Reading the interface of a minibinder against a DNA repair methyltransferase

The surface this binder covered was a patchwork of short helices, strands and loops, with exposed hydrophobic side chains scattered among charged ones. It belonged to methylated-DNA--[protein]-cysteine S-methyltransferase from Pseudomonadota. All structures and binding outcomes here were predicted from models of the complex, and none was measured.

The target sequence: MNQSYQAVIAAPFGALGVCTEGGRLTAIDFLPLQHPLLDPSDPLGREICAALNAYLDAPGSACKCPAMPAGTAFQQRVWRALQAIPVGHTVSYGELAERVGSGARAVANACGANPLPILIPCHRVVAKNGLGGFMRGRASASLDLKQWLLDHERRKSVSAG

The starting binder, 83 residues long: SRAARERLARIIFFLQRYIQEVRELIREIRRILRGGGRELSDEDREDLELELFYLQWPLVRLERRLRELEEELAAAAAADADQ

Co-folded model of the target and the binder:
């Protein structure tokens, strides 16, 4: 298995690693801030980095995933349903489960197994009542990242003044 | 080389901290589910359990990445020792 990234770009929350293999995007990993950056050297890597940078700059544009990543038929069904959630919107695990004809636990597992976060927007699936009251004030890179992505999508960037 | 080994060690250090933060989040959710001073409705309990299912995969991926980097460091150290 290839263990190196073909590109690593900066993000406000750290870095994003991009893995490609055989002309296909196989993974996007969230990486710590100090991780070395790496410019893409192949056309697919450049395309993916451009899409991620565009999302980080202005999330209102659709962020396209070039191909569905490898997974079970059920996982891919859930991931396609994630792609239907508009920028700045969320659904609950139960709502997503209804859309795919499954249960909330199976859907939550498939969401977590998503190898291409951001491009397949698993951050847009949330607990029905939210975790704010139970997790308020907790410092966690994972919780902060999901919340950062949602806040990023809800900010209006079109107003100049 | 020594510079390469030091860079790997720094990446491993920061990745270990990030993994620890994810583990602490999972541990805290589990503590709340066990009744850590709060009473939960059935719906709130289910919501927290669903987040645990969601979080386990990011942790697995991070731990795999850590092991890969540790193997790279060990290989680099062995190569330098042969110098």
């Amino acid at each position: 298995m290839n263990q190196s990234y073909q590109a690593v770009i900066a993000a406000p929350f750290g870095a994003l690693g991009v893995c490609t293999e055989g002309g296909r995007l196989t993974a996007i990993d969230f990486l710590p801030l100090q991780h070395p950056l790496l410019d893409p050297s192949d056309p697919l890597g450049r395309e993916i980095c451009a899409a991620l940078n565009a999302y980080l700059d202005a999330p209102g544009s659709a962020c396209k995933c070039p191909a569905m990543p490898a997974g079970t038929a059920f996982q891919q069904r859930v991931w396609r349903a994630l792609q239907a959630i508009p920028v700045g919107h969320t659904v609950s695990y139960g709502e997503l489960a209804e859309r795919v004809g499954s249960g909330a636990r199976a859907v939550a597992n498939a969401c977590g197994a998503n190898p291409l976060p951001i491009l397949i927007p698993c951050h847009r699936v949330v607990a029905k009542n939210g975790l704010g009251g139970f997790m308020r004030g907790r410092a966690s890179a994972s919780l902060d990242l999901k919340q950062w992505l949602l806040d990023h999508e809800r900010r209006k960037s079109v107003s100049a003044g | 080389s020594r510079a390469a080994r030091e860079r790997l060690a720094r990446i491993i250090f920061f990745l270990q901290r990030y993994i620890q933060e994810v583990r602490e989040l999972i541990r805290e959710i589990r503590r709340i589910l066990r009744g850590g001073g709060r009473e939960l409705s059935d719906e709130d309990r289910e919501d927290l359990e669903l987040e645990l299912f969601y979080l386990q995969w990011p942790l697995v991926r991070l731990e795999r990445r850590l092991r890969e980097l540790e193997e790279e460091l060990a290989a680099a150290a062995a190569a330098d020792a042969d110098q």

The binder's first helix ran from target Pro32 and His35 to Phe134 and Met135. Its second passed target Lys128, Tyr93 and the helix bearing Arg105 and Gly112, ending near the target's N-terminus. Each design below made swaps in the parent sequence, the best binder up to that point.

Introducing Arg61→Leu into the second helix decreased the predicted affinity. The arginine had formed a salt bridge with target Asp29, whereas leucine only grazed target Gly112, Ala113 and Asn114. Binder Arg65 took up the bridge, but this spot apparently preferred a long polar side chain. The swap was dropped.

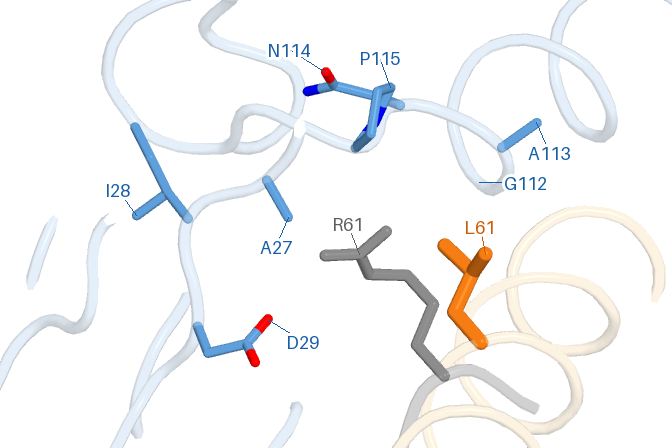
Arg61→Leu near target Asp29, Gly112, Ala113 and Asn114, with the old side chain gray, the new one orange and target residues blue. Dashes in these pictures mark polar contacts in a single prediction; a bond that most other predictions lack is treated as absent in the text.

The binder with Arg7→Ser/Leu15→Pro/Ile32→Val was a far weaker predicted hit than the parent sequence. These first-helix residues had lain against target Pro36, at the edge of Pro32 and against Phe134, respectively. The new design could not be placed reliably on the target and was discarded. Proline lacks the backbone hydrogen a helix needs, which made it a suspect, though no swap was tested alone.

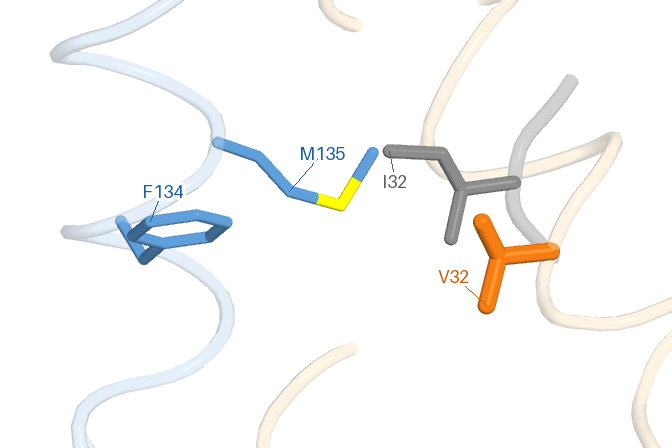
Ile32→Val beside target Phe134 and Met135.

Tyr54→Phe modified the middle of the second helix, and the computed affinity fell. Tyrosine had rested against target Cys111, Gly112 and Cys122. Phenylalanine kept the cysteines and exchanged Gly112 for Tyr93. That modest shift did not clearly explain the loss, and tyrosine stayed.

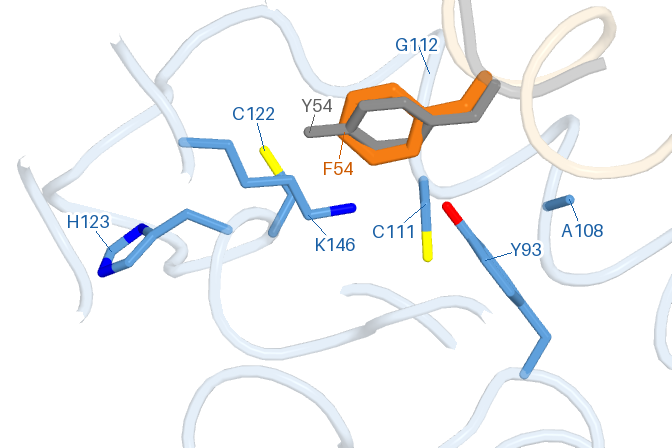
Tyr54→Phe among target Tyr93, Cys111, Gly112 and Cys122.

Edited by Glu43→Asp/Trp57→Gly/Leu69→His, the binder was predicted to bind far more strongly. Asp43 preserved the salt bridge to target Lys128, and His69 brushed target Tyr5, where leucine had made no lasting contact. Gly57 gave up tryptophan's hydrogen bond to target Asn109 and most of its contact with Gly112 and Ala113. Meanwhile, binder Pro58 settled against Gly112 and binder Arg65 paired with target Asp29.

Removing the bulky ring may have let the helix sit closer, but the credit could not be divided among the swaps. All three entered the parent sequence.

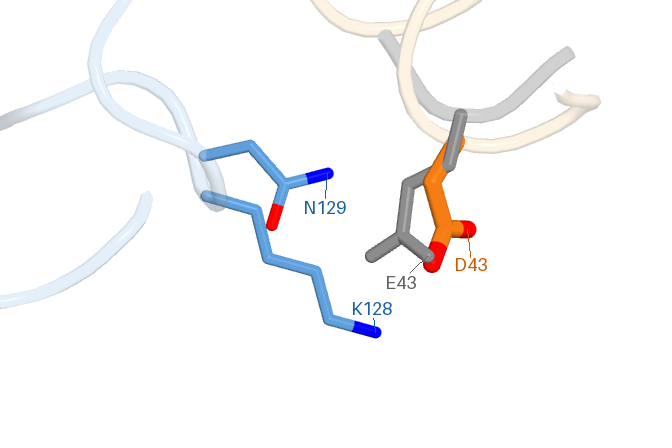
Glu43→Asp beside target Lys128 and Asn129.

Introduced into the second helix, Glu51→Phe gave a compromised predicted affinity. In this parent, the glutamate sat loosely by target Tyr93 and Leu131. Phenylalanine pressed against target Leu131 and Leu143, while binder Asp44 lost its hydrogen bond to target Asn129. Added hydrophobic contact seemed a poor trade for a polar group beside Tyr93, and glutamate was kept.

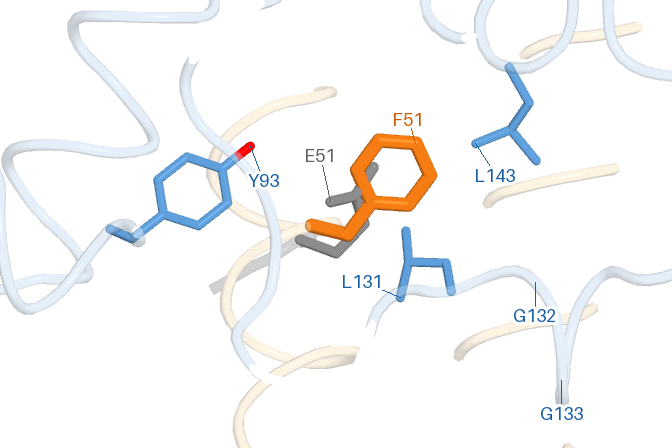
Glu51→Phe near target Tyr93, Leu131 and Leu143.

Once Tyr54→Phe was introduced into this newer parent, the modeled interaction persisted essentially unaltered. Phenylalanine retained tyrosine's contacts with target Tyr93, Cys111 and Gly112 and added Cys122. The cost of losing the hydroxyl evidently depended on the surrounding sequence. The parent stood.

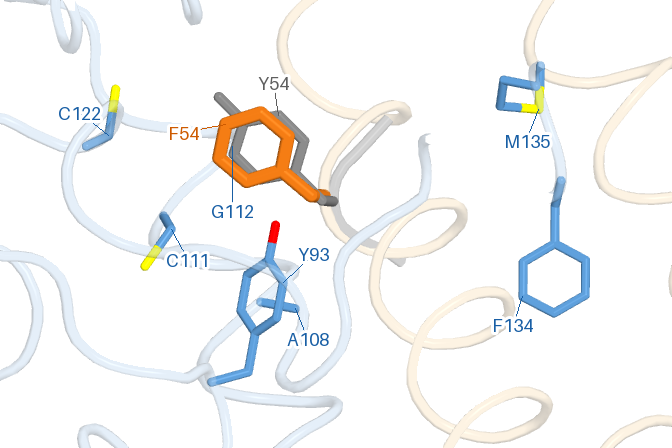
Tyr54→Phe with target Tyr93, Cys111, Gly112 and Cys122.

Introducing Val22→Leu into the first helix left the predicted affinity about the same. Valine had no consistent target partner, and the longer leucine only just reached target Ser142, probably too lightly to matter. It was not adopted.

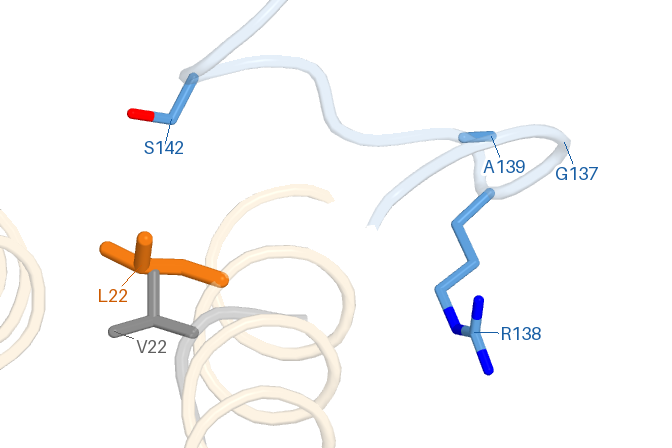
Val22→Leu near target Arg138 and Ser142.

The binder with Leu15→Phe was a stronger predicted hit than the parent sequence. Leucine had made no stable contact, but the larger ring reached Leu31 on a target strand. Nearby, binder Phe14 gained target Phe30 and binder Tyr18 gained Ser142. Farther off, binder His69 formed a hydrogen bond to target Tyr5, while Asp44 lost its bond to target Asn129. The ring plausibly filled a hydrophobic gap, and it was carried forward.

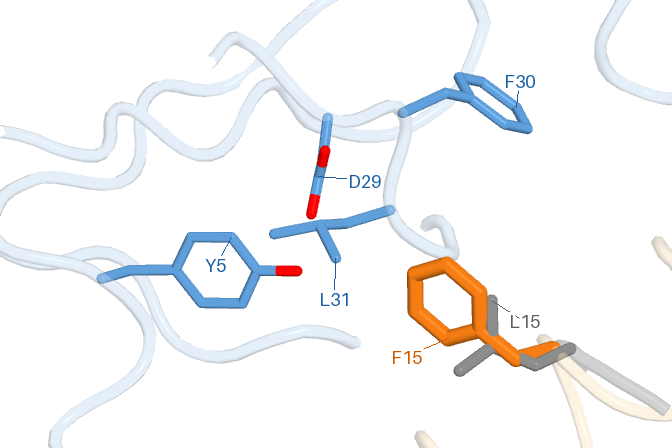
Leu15→Phe next to target Phe30 and Leu31.

Phe14→Val/Gln56→Thr/Glu72→Thr modified both helices, and the computed affinity fell sharply. Phe14 had covered target Phe30, Leu31 and Pro32, of which valine reached only Pro32. Thr56 lost glutamine's faint contact with target Asn109, and Thr72 traded a hydrogen bond to target Ser4 for a glancing touch on Asn2. Valine and threonine also branch close to the backbone, which suits helices poorly. Any of these changes could have contributed, and none was kept.

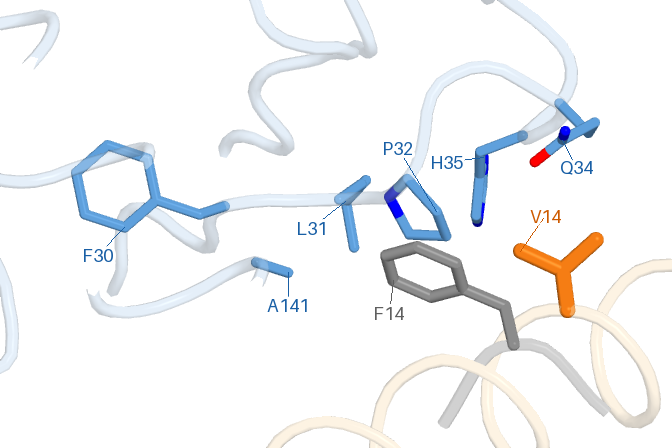
Phe14→Val against target Phe30, Leu31 and Pro32.

Edited by Tyr54→Ile, the binder was predicted to bind far less strongly. Isoleucine held on to target Tyr93 and Ala108 but no longer reached Cys111 and Gly112, and binder Glu51 lost a hydrogen bond to Tyr93. Given the milder phenylalanine results, the site seemed to need the reach and flat face of an aromatic ring. Tyrosine remained.

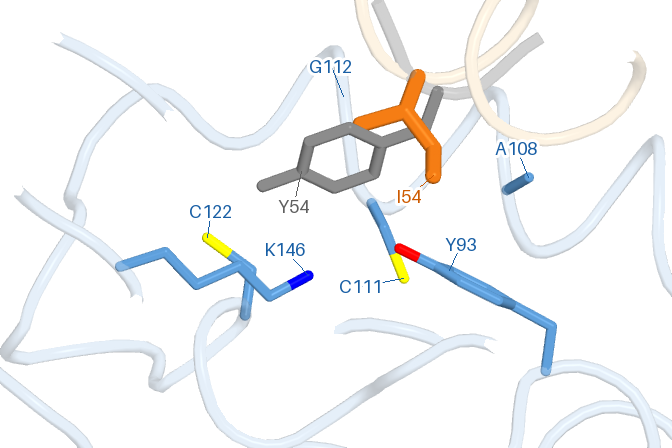
Tyr54→Ile among target Tyr93, Ala108, Cys111 and Gly112.

Introduced into the first helix, Phe14→Leu gave a roughly conserved predicted affinity. Leucine let go of target Phe30 and Leu31, kept Pro32 and picked up Gln34. Since valine had lost the same strand contacts, their loss alone probably did not explain the large drop in that triple design. The parent was unchanged.

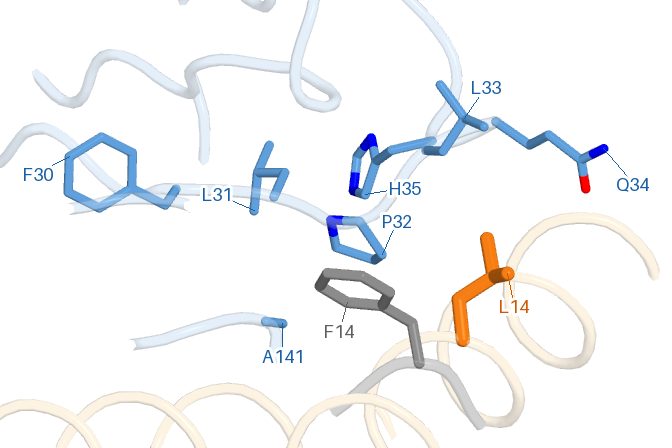
Phe14→Leu near target Phe30, Leu31, Pro32 and Gln34.

Once Leu50→His was introduced, the modeled interaction weakened. From the second helix, leucine had nestled among target Tyr93, Ala104, Arg105 and Ala108. Histidine lost Ala108, and its polar ring was probably a poor match for a patch lined largely with carbon. Leucine stayed.

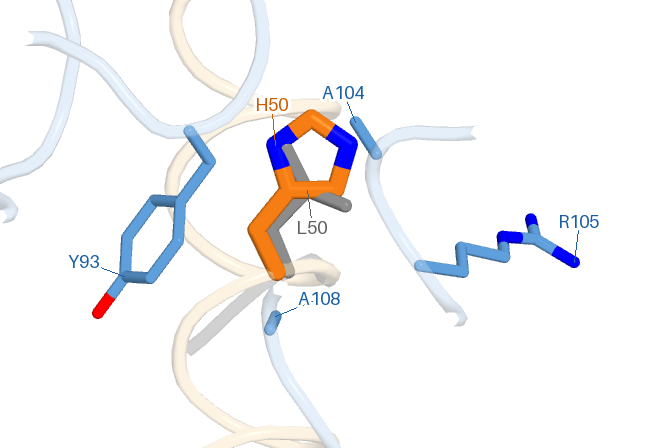
Leu50→His among target Tyr93, Ala104, Arg105 and Ala108.

Introducing Glu71→Asp late in the second helix left the predicted affinity practically unchanged. Glutamate had no regular partner, and aspartate merely skimmed target Asn2. This conservative swap at the rim was not retained.

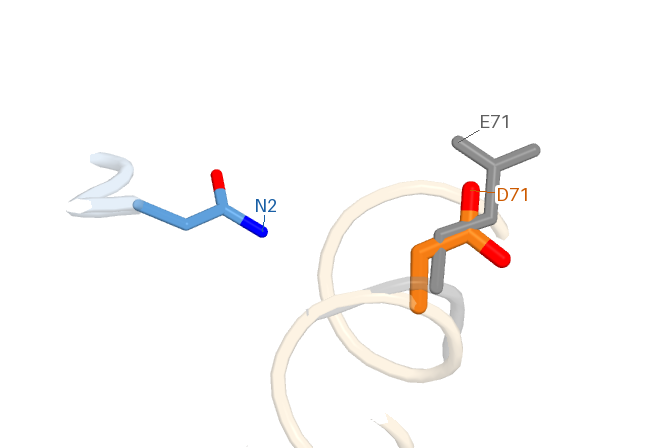
Glu71→Asp near target Asn2.

The binder with Phe53→Ala was a comparable predicted hit to the parent sequence. The ring had leaned on target Arg105, while alanine made only slight contact with Arg105, Ala108 and Asn109. Unlike its neighbor at position 54, this aromatic residue appeared dispensable, although the parent kept it.

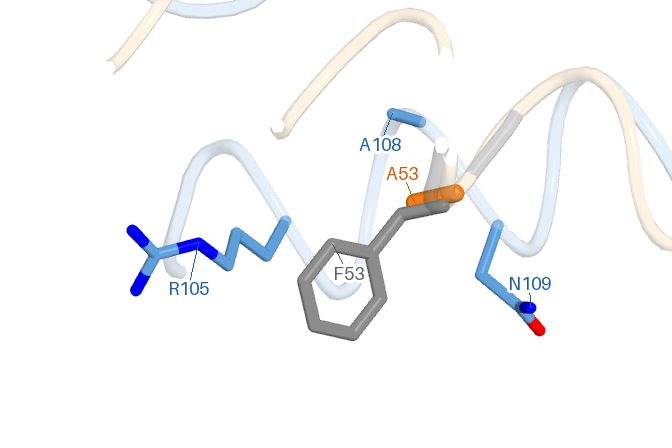
Phe53→Ala beside target Arg105, Ala108 and Asn109.

Ile11→Leu modified the first helix, and the computed affinity rose. Both side chains lay against target His35, so the local contacts did not explain the gain. Leucine generally favors helices more than isoleucine does, and a distant hydrogen bond appeared between binder Arg61 and the backbone of target Ala113. Either might have helped. The swap joined the parent sequence.

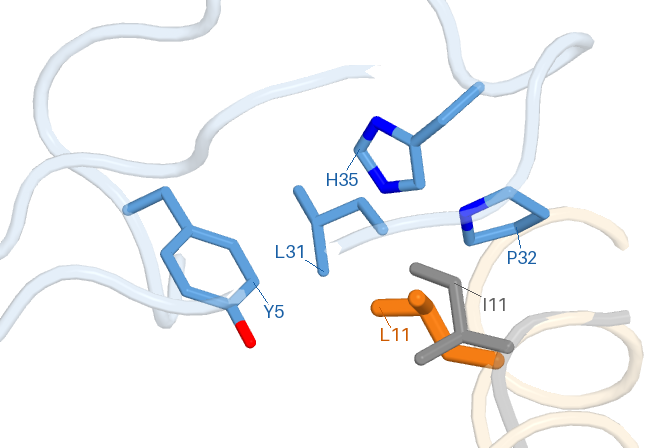
Ile11→Leu beside target Pro32 and His35.

Edited by Leu50→Ile, the binder was predicted to bind about as strongly. Isoleucine kept target Tyr93 and Ala104 but lost Arg105 and Ala108, while binder Glu46 gained a salt bridge to Arg105. Because isoleucine lost Ala108 without penalty, histidine's earlier cost more likely came from its polarity or shape. The parent stood.

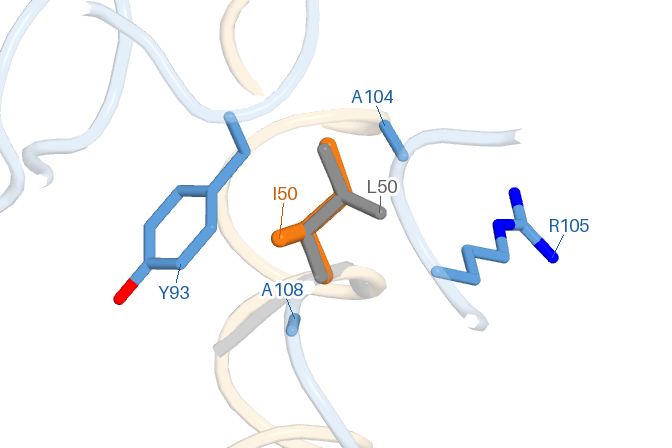
Leu50→Ile among target Tyr93, Ala104, Arg105 and Ala108.

Introduced into this later parent, Tyr54→Phe gave a largely conserved predicted affinity. Both rings contacted target Tyr93, Ala108, Cys111 and Gly112, although binder Arg61 lost its hydrogen bonds to the backbone of Gly112 and Ala113. The ring again seemed to matter more than the hydroxyl, and tyrosine was retained.

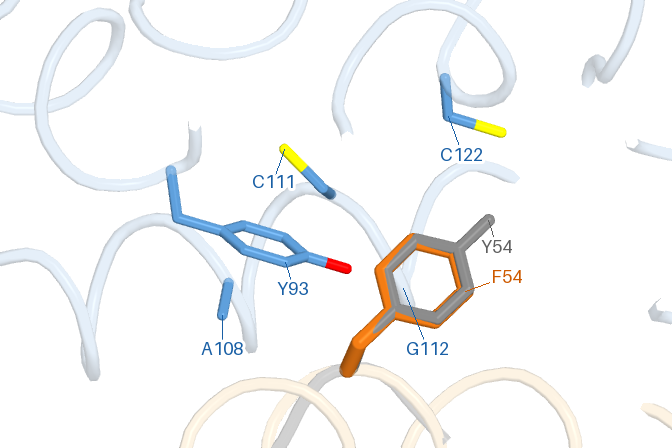
Tyr54→Phe with target Tyr93, Ala108, Cys111 and Gly112.

Once Glu28→Ala was introduced into the first helix, the modeled interaction persisted much as before. Alanine still touched target Arg138 but could not form glutamate's salt bridge. Exposed ion pairs often add little because water competes for both charges, which may have been the case here. The swap was left out.

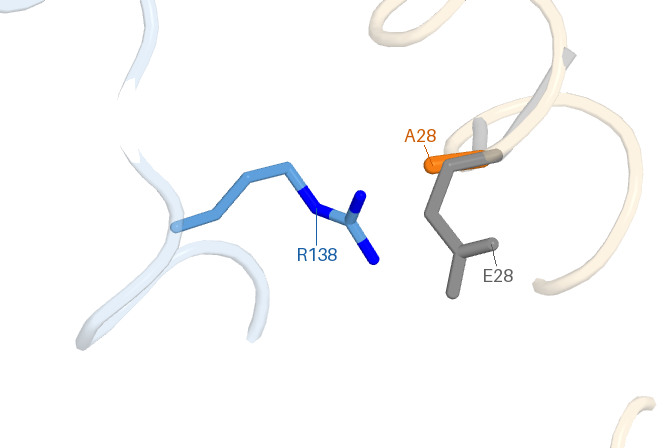
Glu28→Ala beside target Arg138.

The best design overall carried Ile11→Leu/Leu15→Phe/Glu43→Asp/Trp57→Gly/Leu69→His. It was predicted to bind far better than the start, with a confidently modeled interface.

Its sequence: SRAARERLARLIFFFQRYIQEVRELIREIRRILRGGGRELSDDDREDLELELFYLQGPLVRLERRLREHEEELAAAAAADADQ

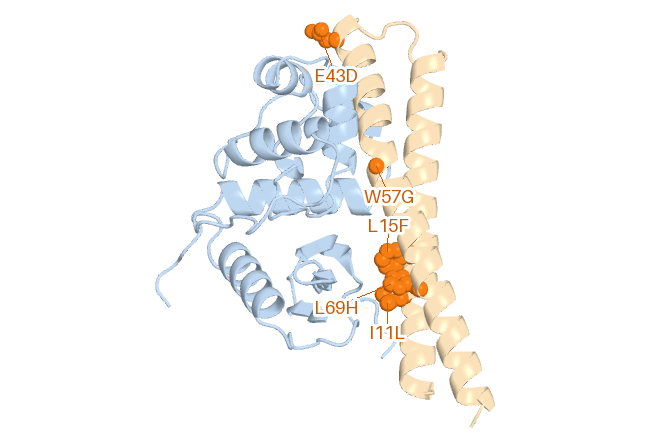
The whole final complex, with the target pale blue, the binder pale orange and side chains that differ from the start as orange spheres.

On the binder's second helix, the predictions favored an aromatic ring at 54 reaching target Cys111 and Gly112, with tyrosine the safer choice. They favored leucine or isoleucine at 50 and glutamate at 51, both beside target Tyr93, and arginine at 61 near the target backbone from Gly112 to Asn114. Asp43, Gly57 and His69 were favored as a set. On the first helix, they favored leucine at 11 against target His35, phenylalanine at 15 against Leu31, and either phenylalanine or leucine at 14 over Pro32. The hydrophobic contacts of binder Leu25, Ile29 and Leu48 around target Phe134 and Met135 were never varied.

Binder positions 22, 28, 53 and 71 tolerated the swaps tried. The predictions argued against isoleucine at 54, histidine at 50, and the hydrophobic replacements at 51 and 61. Less directly, they also cautioned against placing proline or several short, branched side chains within the helices.